# Fitting a nanobody to a bacterial four-helix bundle

A binder for this site on a bacterial four-helix bundle protein had to deal with two kinds of chemistry at once. Leucines and isoleucines offered a greasy helical surface, but beside them stood arginine and lysine, whose charged tips are costly to take out of water without a polar partner. The neighboring loops added exposed backbone and a phenylalanine ring.

The target sequence: MNKEELKARTKKYALRVIKLVEALPKTTTGRTIGNQLIRSGTSIGANYRAALRARSKLEFIAKLGIVVEEADESAFWLEIIITTSEGQSEKVF

The starting nanobody: QVQLVESGGGLVQVGGSLRLSCVVSGSVGIVVGIGWYRQAPGKRREMVADISSKGKLTYAGSVKGRFTISRDNAKKTSYLQMNNVKPEDTGVYYCRLETIRDYWGQGTQVTVSS

Co-folded model of the target and the binder:
């Protein structure tokens, strides 16, 4: 996967995260988890783009570490949302 | 396991009407929206109509005023009411359920004849 492909995929992911968060219930839980997911999910692409601007190999590797951390965090929040919402789909759909 | 099953396709005369149904089964989680896409022979699949989980309706310009998307949450079903159909409406119609991932139905053929 080349740089342009990964830039596009991380942007697409961020946009889908935003759409998903907008669909969450307007509850304390929905807002709190949604805020965490938006921050982490949009940060993946932002930090990847920052990594591409690194001035050294060491800086690049360090910034990629941040990308991985944000990706793992967003996956965790998605898992929580999916798990807690499975029994409630009848109202939303 | 999430499944989408379209029905209601078939042959319809120009100017006629047809109603498509998409029944969603399985545990779907958070739904972002449900919509209808179509693909004519030799063309790319295109959006026809969409209804978001909050009820926002979006239509392709070519069907606006003629088609109506709706949903029945109790039946987990989306409907596409096609009125005043035209030859260019011919194609395979697909139901799309958007969550964090996309689910698609098998498609149902609509053929508009003169």
């Amino acid at each position: 996967m080349n740089k342009e492909e990964l830039k596009a995929r991380t942007k697409k992911y961020a946009l889908r995260v935003i759409k998903l968060v907008e669909a969450l219930p307007k509850t304390t839980t929905g807002r709190t988890i949604g805020n965490q997911l938006i921050r982490s999910g949009t940060s993946i692409g932002a930090n990847y783009r920052a990594a591409l601007r690194a001035r050294s190999k060491l800086e690049f590797i360090a910034k990629l570490g941040i990308v991985v951390e944000e990706a793992d965090e967003s996956a965790f929040w998605l898992e929580i949302i999916i798990t807690t919402s499975e029994g409630q789909s009848e109202k939303v759909f | 396991q999430v499944q989408l099953v379209e029905s209601g396709g078939g042959l319809v005369q120009v100017g006629g009407s047809l109603r498509l149904s998409c029944v969603v089964s399985g545990s779907v989680g958070i739904v972002v929206g449900i919509g209808w896409y179509r693909q004519a022979p030799g063309k790319r699949r295109e959006m026809v109509a969409d209804i978001s989980s909050k009820g926002k309706l979006t239509y392709a310009g070519s069907v606006k005023g003629r088609f109506t998307i709706s949903r029945d949450n109790a039946k987990k079903t989306s409907y596409l009411q096609m009125n005043n159909v035209k030859p260019e409406d011919t194609g395979v119609y697909y139901c799309r359920l958007e969550t964090i991932r996309d689910y698609w139905g098998q498609g149902t053929q609509v053929t508009v004849s003169s």

Every structure and binding outcome here was computed rather than measured. Positions are numbered sequentially along each chain, not by an antibody scheme.

In the starting model, the binder's CDR1 loop laid I30 and V32 on the target's helical face around L20. From CDR3, I100 met target L20 and L78, while E98 formed salt bridges with target R16 and K19, and D102 with R16. K54 in CDR2 hydrogen-bonded to the backbone of target E22. The binder's V24, V31, I34, N73 and K76 gathered around target F93.

Each trial was built on the running best, initially this starting design. Substituted positions always belong to the binder.

## The helical face and its rim

Trial 1 tested S to L at position 27, S to Y at position 53 and R to A at position 96, and the predicted effect on binding was unfavorable. S27 had no steady contact, S53 only grazed target A23 and V92, and R96 sat near the like charge of target R16. Removing that repulsion might have helped, but the variant could not be placed reliably, leaving the loss unexplained.

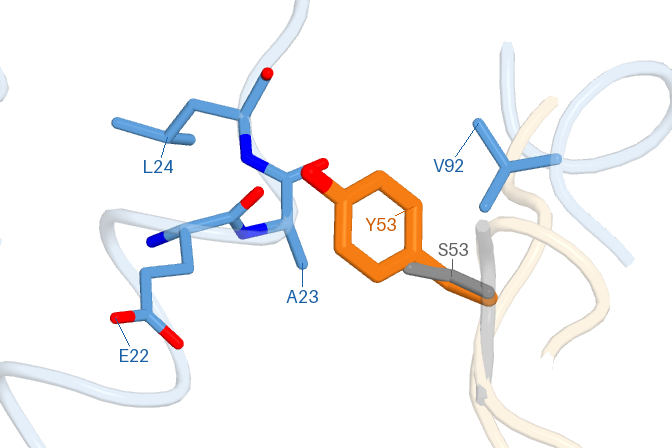
S to Y at position 53, laid onto the earlier pose near target A23 and V92, with the old side chain gray, the new one orange and target residues blue, as in all the close-ups. These views use one predicted model apiece and draw its polar contacts as dashes; only those that persist from model to model count as bonds in the text.

With I to A at position 30 and R to L at position 96, trial 2 roughly retained the predicted affinity of the running best. Alanine shortened a side chain that had rested on target L20 and L24, and leucine removed the positive charge near target R16. A loss and a gain may have canceled, but the pose was too uncertain to tell. Neither substitution was kept.

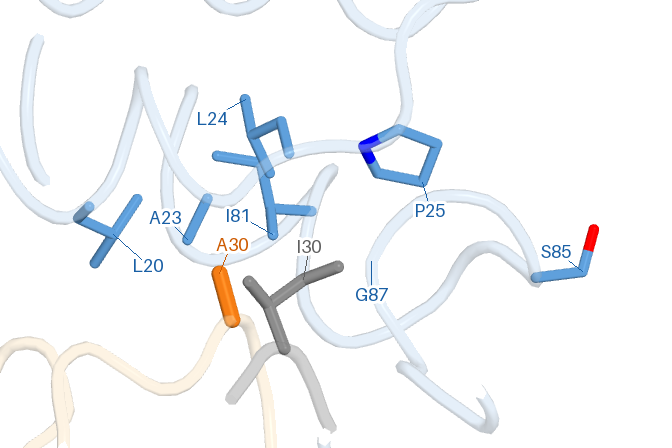
I to A at position 30, with target L20, A23, L24 and I81.

Trial 3 changed G to N at position 29 and K to W at position 54, and the modeled hold on the target became looser. G29 had brushed target S89, while K54 had bonded to the backbone of target E22 despite the nearby positive K26. Either replacement might have been too bulky, though no dependable pose emerged to show it.

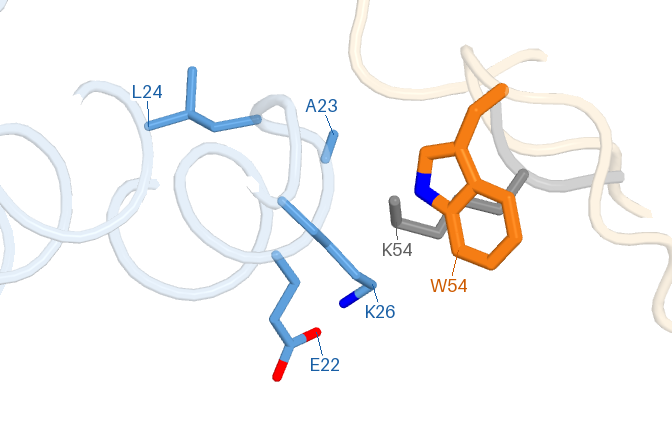
K to W at position 54, beside target E22, L24 and K26.

Against the running best, trial 4's V to F at position 28 and E to V at position 98 tied on predicted affinity. Position 28 went from no steady contact to lying against target F93. V98 still touched target R16 but gave up the salt bridges to R16 and K19. Elsewhere, binder R71 reached target F93 and I100 reached target Y13. New packing may have offset the lost charge pairing, and the starting design stayed in place.

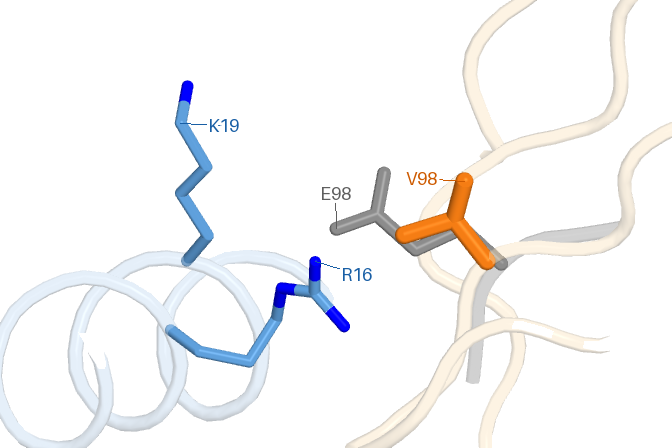
E to V at position 98, next to target R16 and K19.

Trial 5, with V to Q at position 28 and K to H at position 54, gave a worse predicted binder. V28 had no steady contact to lose, whereas histidine lacked the reach that may have let K54 bond to target E22. That reading was tentative, because the variant's placement was uncertain.

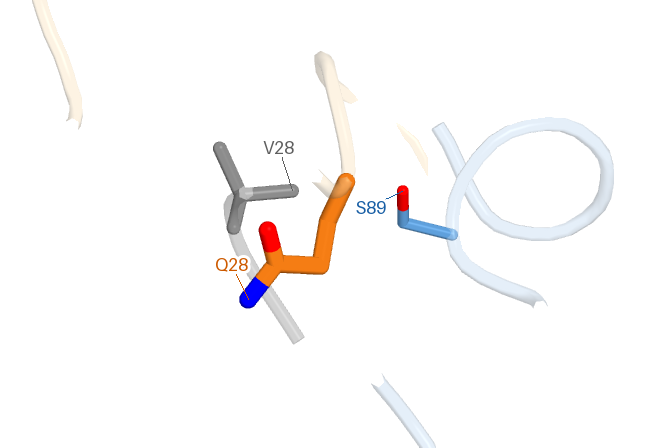
V to Q at position 28, laid onto the earlier pose near target S89.

In trial 6 the binder carried G to E at position 29 and I to Y at position 30, and was predicted to underperform the running best. Both substitutions added bulk, one near target S89 and the other where I30 had met target L20 and L24. Crowding was plausible, but the model offered no trustworthy arrangement to inspect.

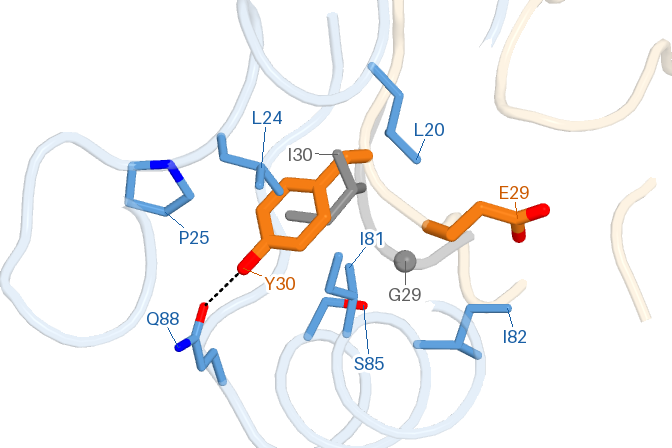
I to Y at position 30 and G to E at position 29, with target L20, L24, S85 and Q88.

## Around the target's R16

Trial 7 evaluated K to R at position 54 and D to N at position 102, and the predicted effect was neutral. R54 remained near the like charge of target K26 and lacked lysine's bond to target E22. N102 only skimmed target R16, where aspartate had formed a salt bridge, while binder R71 gained contact with target F93. The pair was not kept, but the tie suggested that this salt bridge was dispensable.

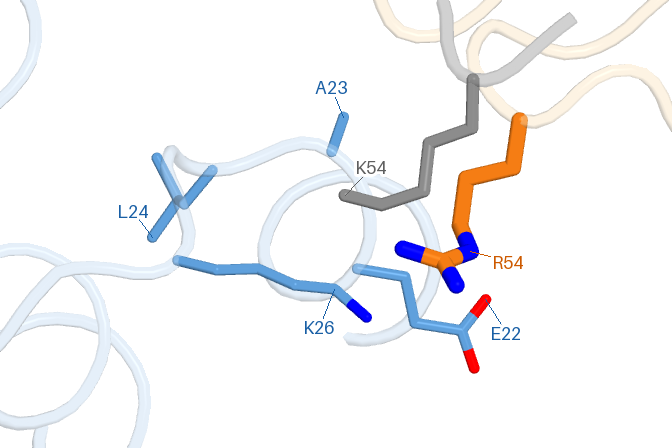
K to R at position 54, near target E22 and K26.

With R to F at position 101 and D to Y at position 102, trial 8 improved predicted affinity over the running best. R101 had scarcely reached target R16, whereas F101 settled against target I82. Y102 replaced the salt bridge with a hydrogen bond and packing against R16, and binder R96 no longer sat close to that arginine.

Tyrosine can suit arginine because it offers both a broad ring and a polar hydroxyl. The aromatic pair became part of the running best, although neither member could be credited alone.

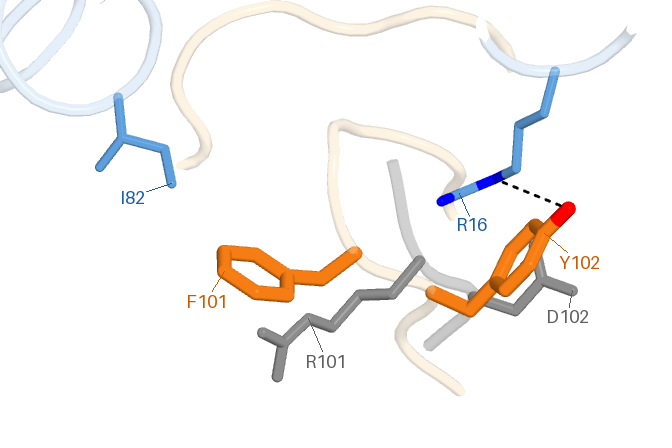
D to Y at position 102 and R to F at position 101, with target R16 and I82.

## The loop near S89 and the leucine patch

Trial 9 changed S to G at position 27 and G to H at position 29, and the predicted hold was far looser. S27 had lightly touched target G87 and S89, and G29 had skirted target S85, Q88 and S89. Such faint contacts did not explain so large a loss, and the variant had no reliable pose. The loop may have needed glycine's small size or backbone freedom at position 29.

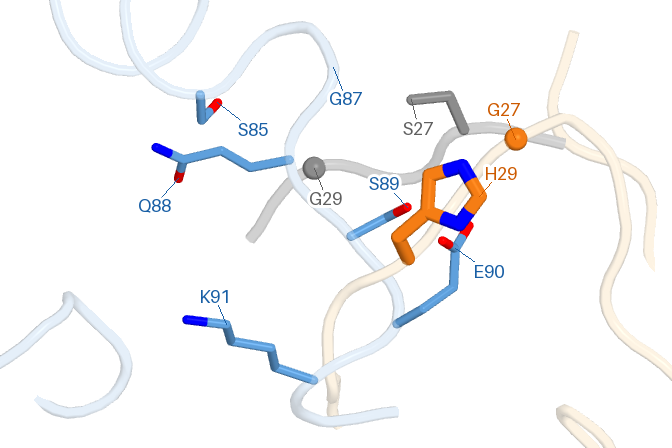
G to H at position 29 and S to G at position 27, laid onto the earlier pose beside target S85, G87, Q88 and S89.

In trial 10, S to N at position 27 and I to V at position 100 beat the running best on predicted affinity. N27 only brushed target G87. V100 preserved the backbone hydrogen bond to target R16 and the packing on L20 and I82, but let go of I81. Binder K54 also lost its bond to target E22. These contacts did not account for the gain, but both substitutions were carried forward.

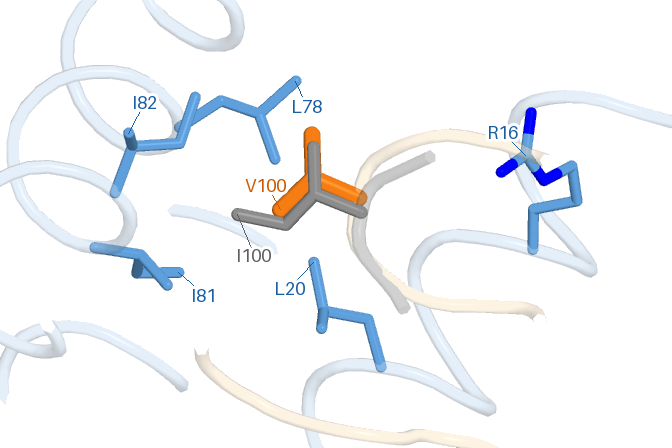
I to V at position 100, among target R16, L20, L78, I81 and I82.

Trial 11, with V to T at position 28 and I to L at position 30, yielded a better predicted binder. Threonine maintained valine's packing on target S89 and added a hydrogen bond to it. I30 had been lying on target A23, L24, P25 and S85. L30 instead met L20, A23, L24 and I81, and its backbone bonded to S85.

Leucine branches farther from the backbone than isoleucine, which may have suited this hydrophobic patch. Elsewhere, binder V32 gained packing on target A23, D50 formed a salt bridge with target K19, and E98 leaned against that lysine. This became the running best.

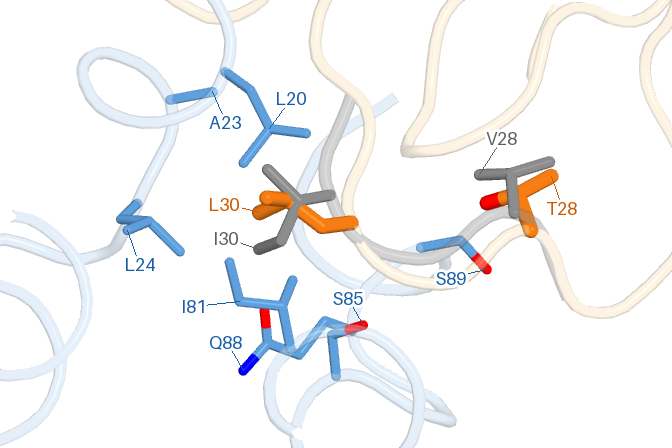
I to L at position 30 and V to T at position 28, with target L20, L24, I81, S85 and S89.

Carrying N to S at position 27 and Y to K at position 102, the trial 12 binder was predicted to fall far short of the running best. N27 had by now formed a hydrogen bond to the backbone of target G87, and Y102 had rested on target R16. Serine might not have reached as far, and lysine could have repelled R16. Without a credible pose, both remained inferences.

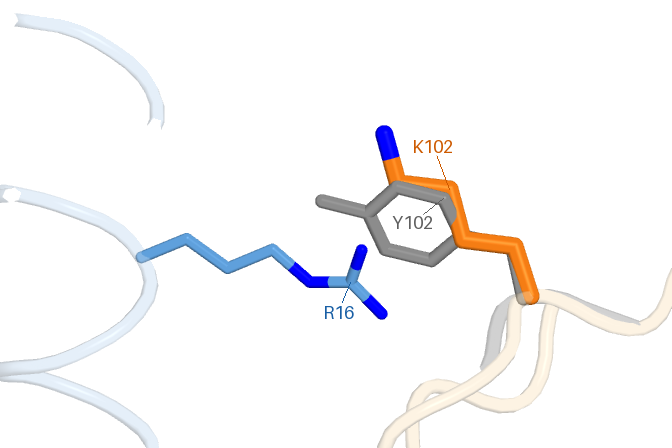
Y to K at position 102, laid onto the earlier pose beside target R16.

Trial 13 tested G to L at position 29 and V to L at position 32, and the binding prediction was strongly unfavorable. G29 had lain at the edge of target S85, Q88 and S89, while V32 had nestled against target K19, L20 and A23. Either site may have lacked room for leucine, though the model could not settle on a placement.

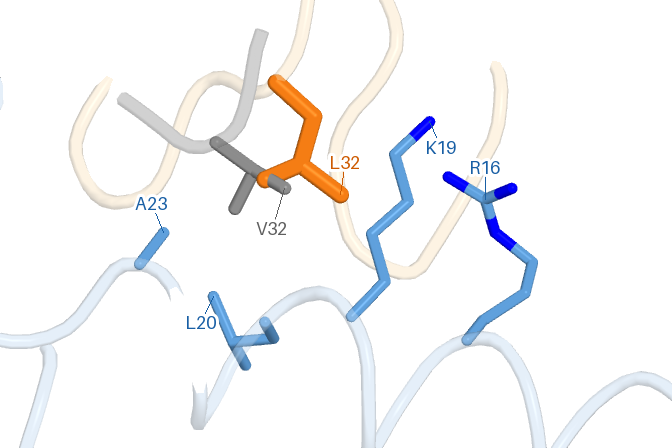
V to L at position 32, with target K19, L20 and A23.

With G to Y at position 29 and V to I at position 100, trial 14 saw predicted affinity drop steeply. V100 had contacted target L20, L78 and I82 and bonded through its backbone to R16. The new pose was unreliable, but isoleucine had fitted here in earlier designs. Suspicion therefore fell more on putting tyrosine beside the target's S85 and Q88, without isolating it as the cause.

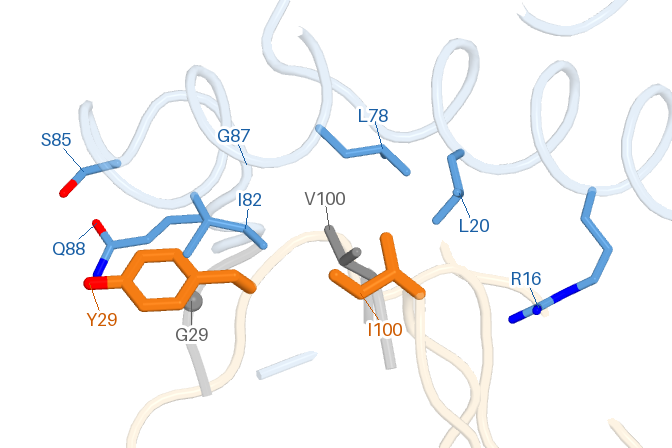
V to I at position 100 and G to Y at position 29, with target L20, I82, S85 and Q88.

## Around the target's K19

Trial 15 changed G to S at position 33, S to T at position 52 and K to R at position 54, and the predicted hold became tighter. Positions 33 and 52 had made no steady contact. Now S33 hydrogen-bonded to target K19, and T52 just reached it. Where K54 had rested on target A23, R54 bonded to the backbones of E22 and L24 and lay against K26 despite their like charges. Binder T99 lost its backbone bond to target R16.

Arginine's branched tip can serve several backbone carbonyls at once. However, it had not made these bonds in trial 7, so its value probably depended on its surroundings. All three substitutions entered the running best.

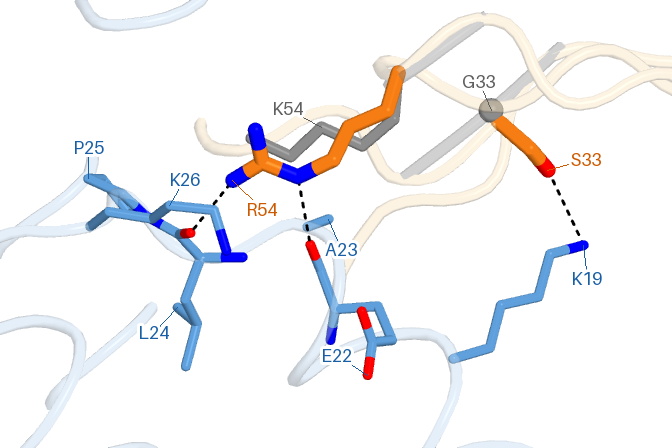
K to R at position 54 and G to S at position 33, with target K19, E22, L24 and K26.

Against the running best, trial 16's V to D at position 32 and F to I at position 101 lost heavily on predicted affinity. V32 had covered target K19, L20 and A23, and F101 had covered target I82. Aspartate could in principle pair with K19, but burying its charge beside L20 might have cost more, and isoleucine offered less surface than phenylalanine. No convincing pose was available to check either idea.

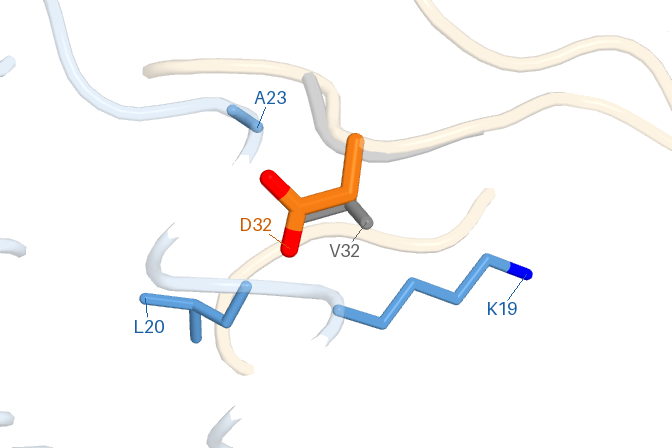
V to D at position 32, laid onto the earlier pose against target K19, L20 and A23.

Trial 17 combined N to S at position 27, L to I at position 30 and Y to D at position 102, giving a far worse predicted binder. S27 only grazed target G87, losing asparagine's backbone bond. I30 touched target A23 and S85 but surrendered the packing on L20 and L24 and the bond to S85. D102 traded packing on target R16 for a salt bridge.

Binder S33 and D50 also lost their bonds to target K19, and R96 exchanged a close approach to K19 for one to R16. The restored salt bridge apparently could not compensate for these scattered losses.

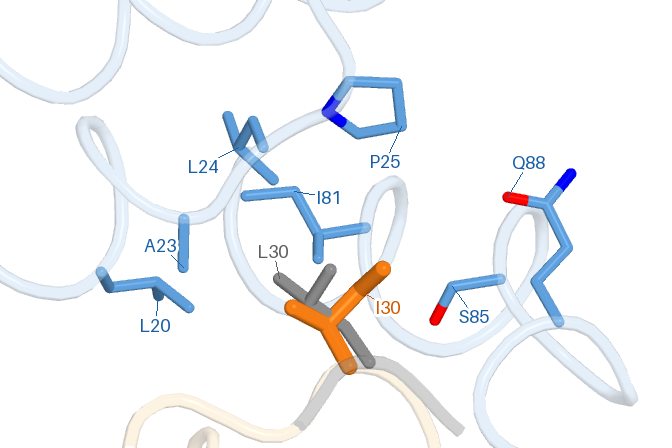
L to I at position 30, with target L20, A23, L24 and S85.

In trial 18 the binder carried T to A at position 28 and E to D at position 98, and was predicted to underperform the running best by a wide margin. T28's by then light touch on target S89 disappeared. E98 had packed and formed a salt bridge with target K19, but the shorter D98 paired with R16 instead, and binder S33 and D50 lost K19 too.

Binder V31 gained contact with target V92, L97 with F93, and T99 with R16, while R96 was no longer near K19. Those changes seemed a poor exchange for the polar network around the lysine.

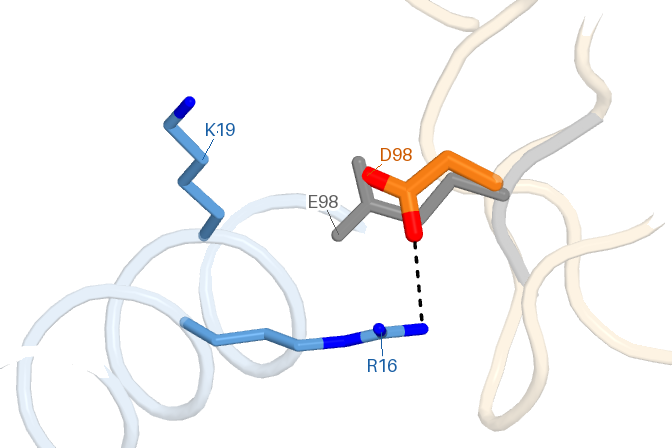
E to D at position 98, with target R16 and K19.

## What the predictions favor at this site

The overall best was the design from trial 15, which also carried the substitutions from trials 8, 10 and 11. It was predicted to bind far better than the start, with a confidently modeled interface.

Its sequence: QVQLVESGGGLVQVGGSLRLSCVVSGNTGLVVSIGWYRQAPGKRREMVADITSRGKLTYAGSVKGRFTISRDNAKKTSYLQMNNVKPEDTGVYYCRLETVFYYWGQGTQVTVSS

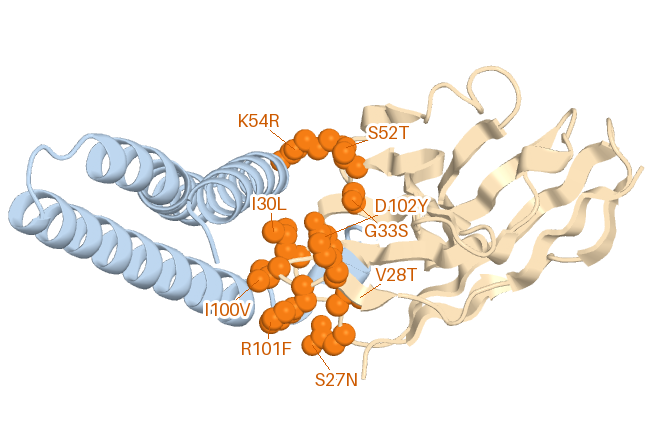
The whole final complex, with the target pale blue, the binder pale orange and the side chains that differ from the start as orange spheres.

The predictions favored a closely fitted hydrophobic center: binder L30 and V32 over target L20 and A23, V100 against L20, L78 and I82, and an aromatic F101 on I82. The binder's V24, V31, I34, R71, N73 and K76 surrounded target F93, although those positions were never varied.

Around that center, the favored design gave target K19 a hydroxyl from S33 and acidic partners in D50 and E98, and gave target R16 the ring of Y102 and a backbone bond from V100. At the rim, polar N27 and R54 reached exposed target backbone.

The predictions argued against replacing G29, since every variant that did so fared worse. They also disfavored variants with extra bulk or charge at position 32, a shorter acid at 98, or a charged residue in place of Y102. Because substitutions always came in groups, these preferences describe combinations more securely than single residues. Overall, the predictions favored snug nonpolar packing on the helices, with polar side chains long enough to reach their partners.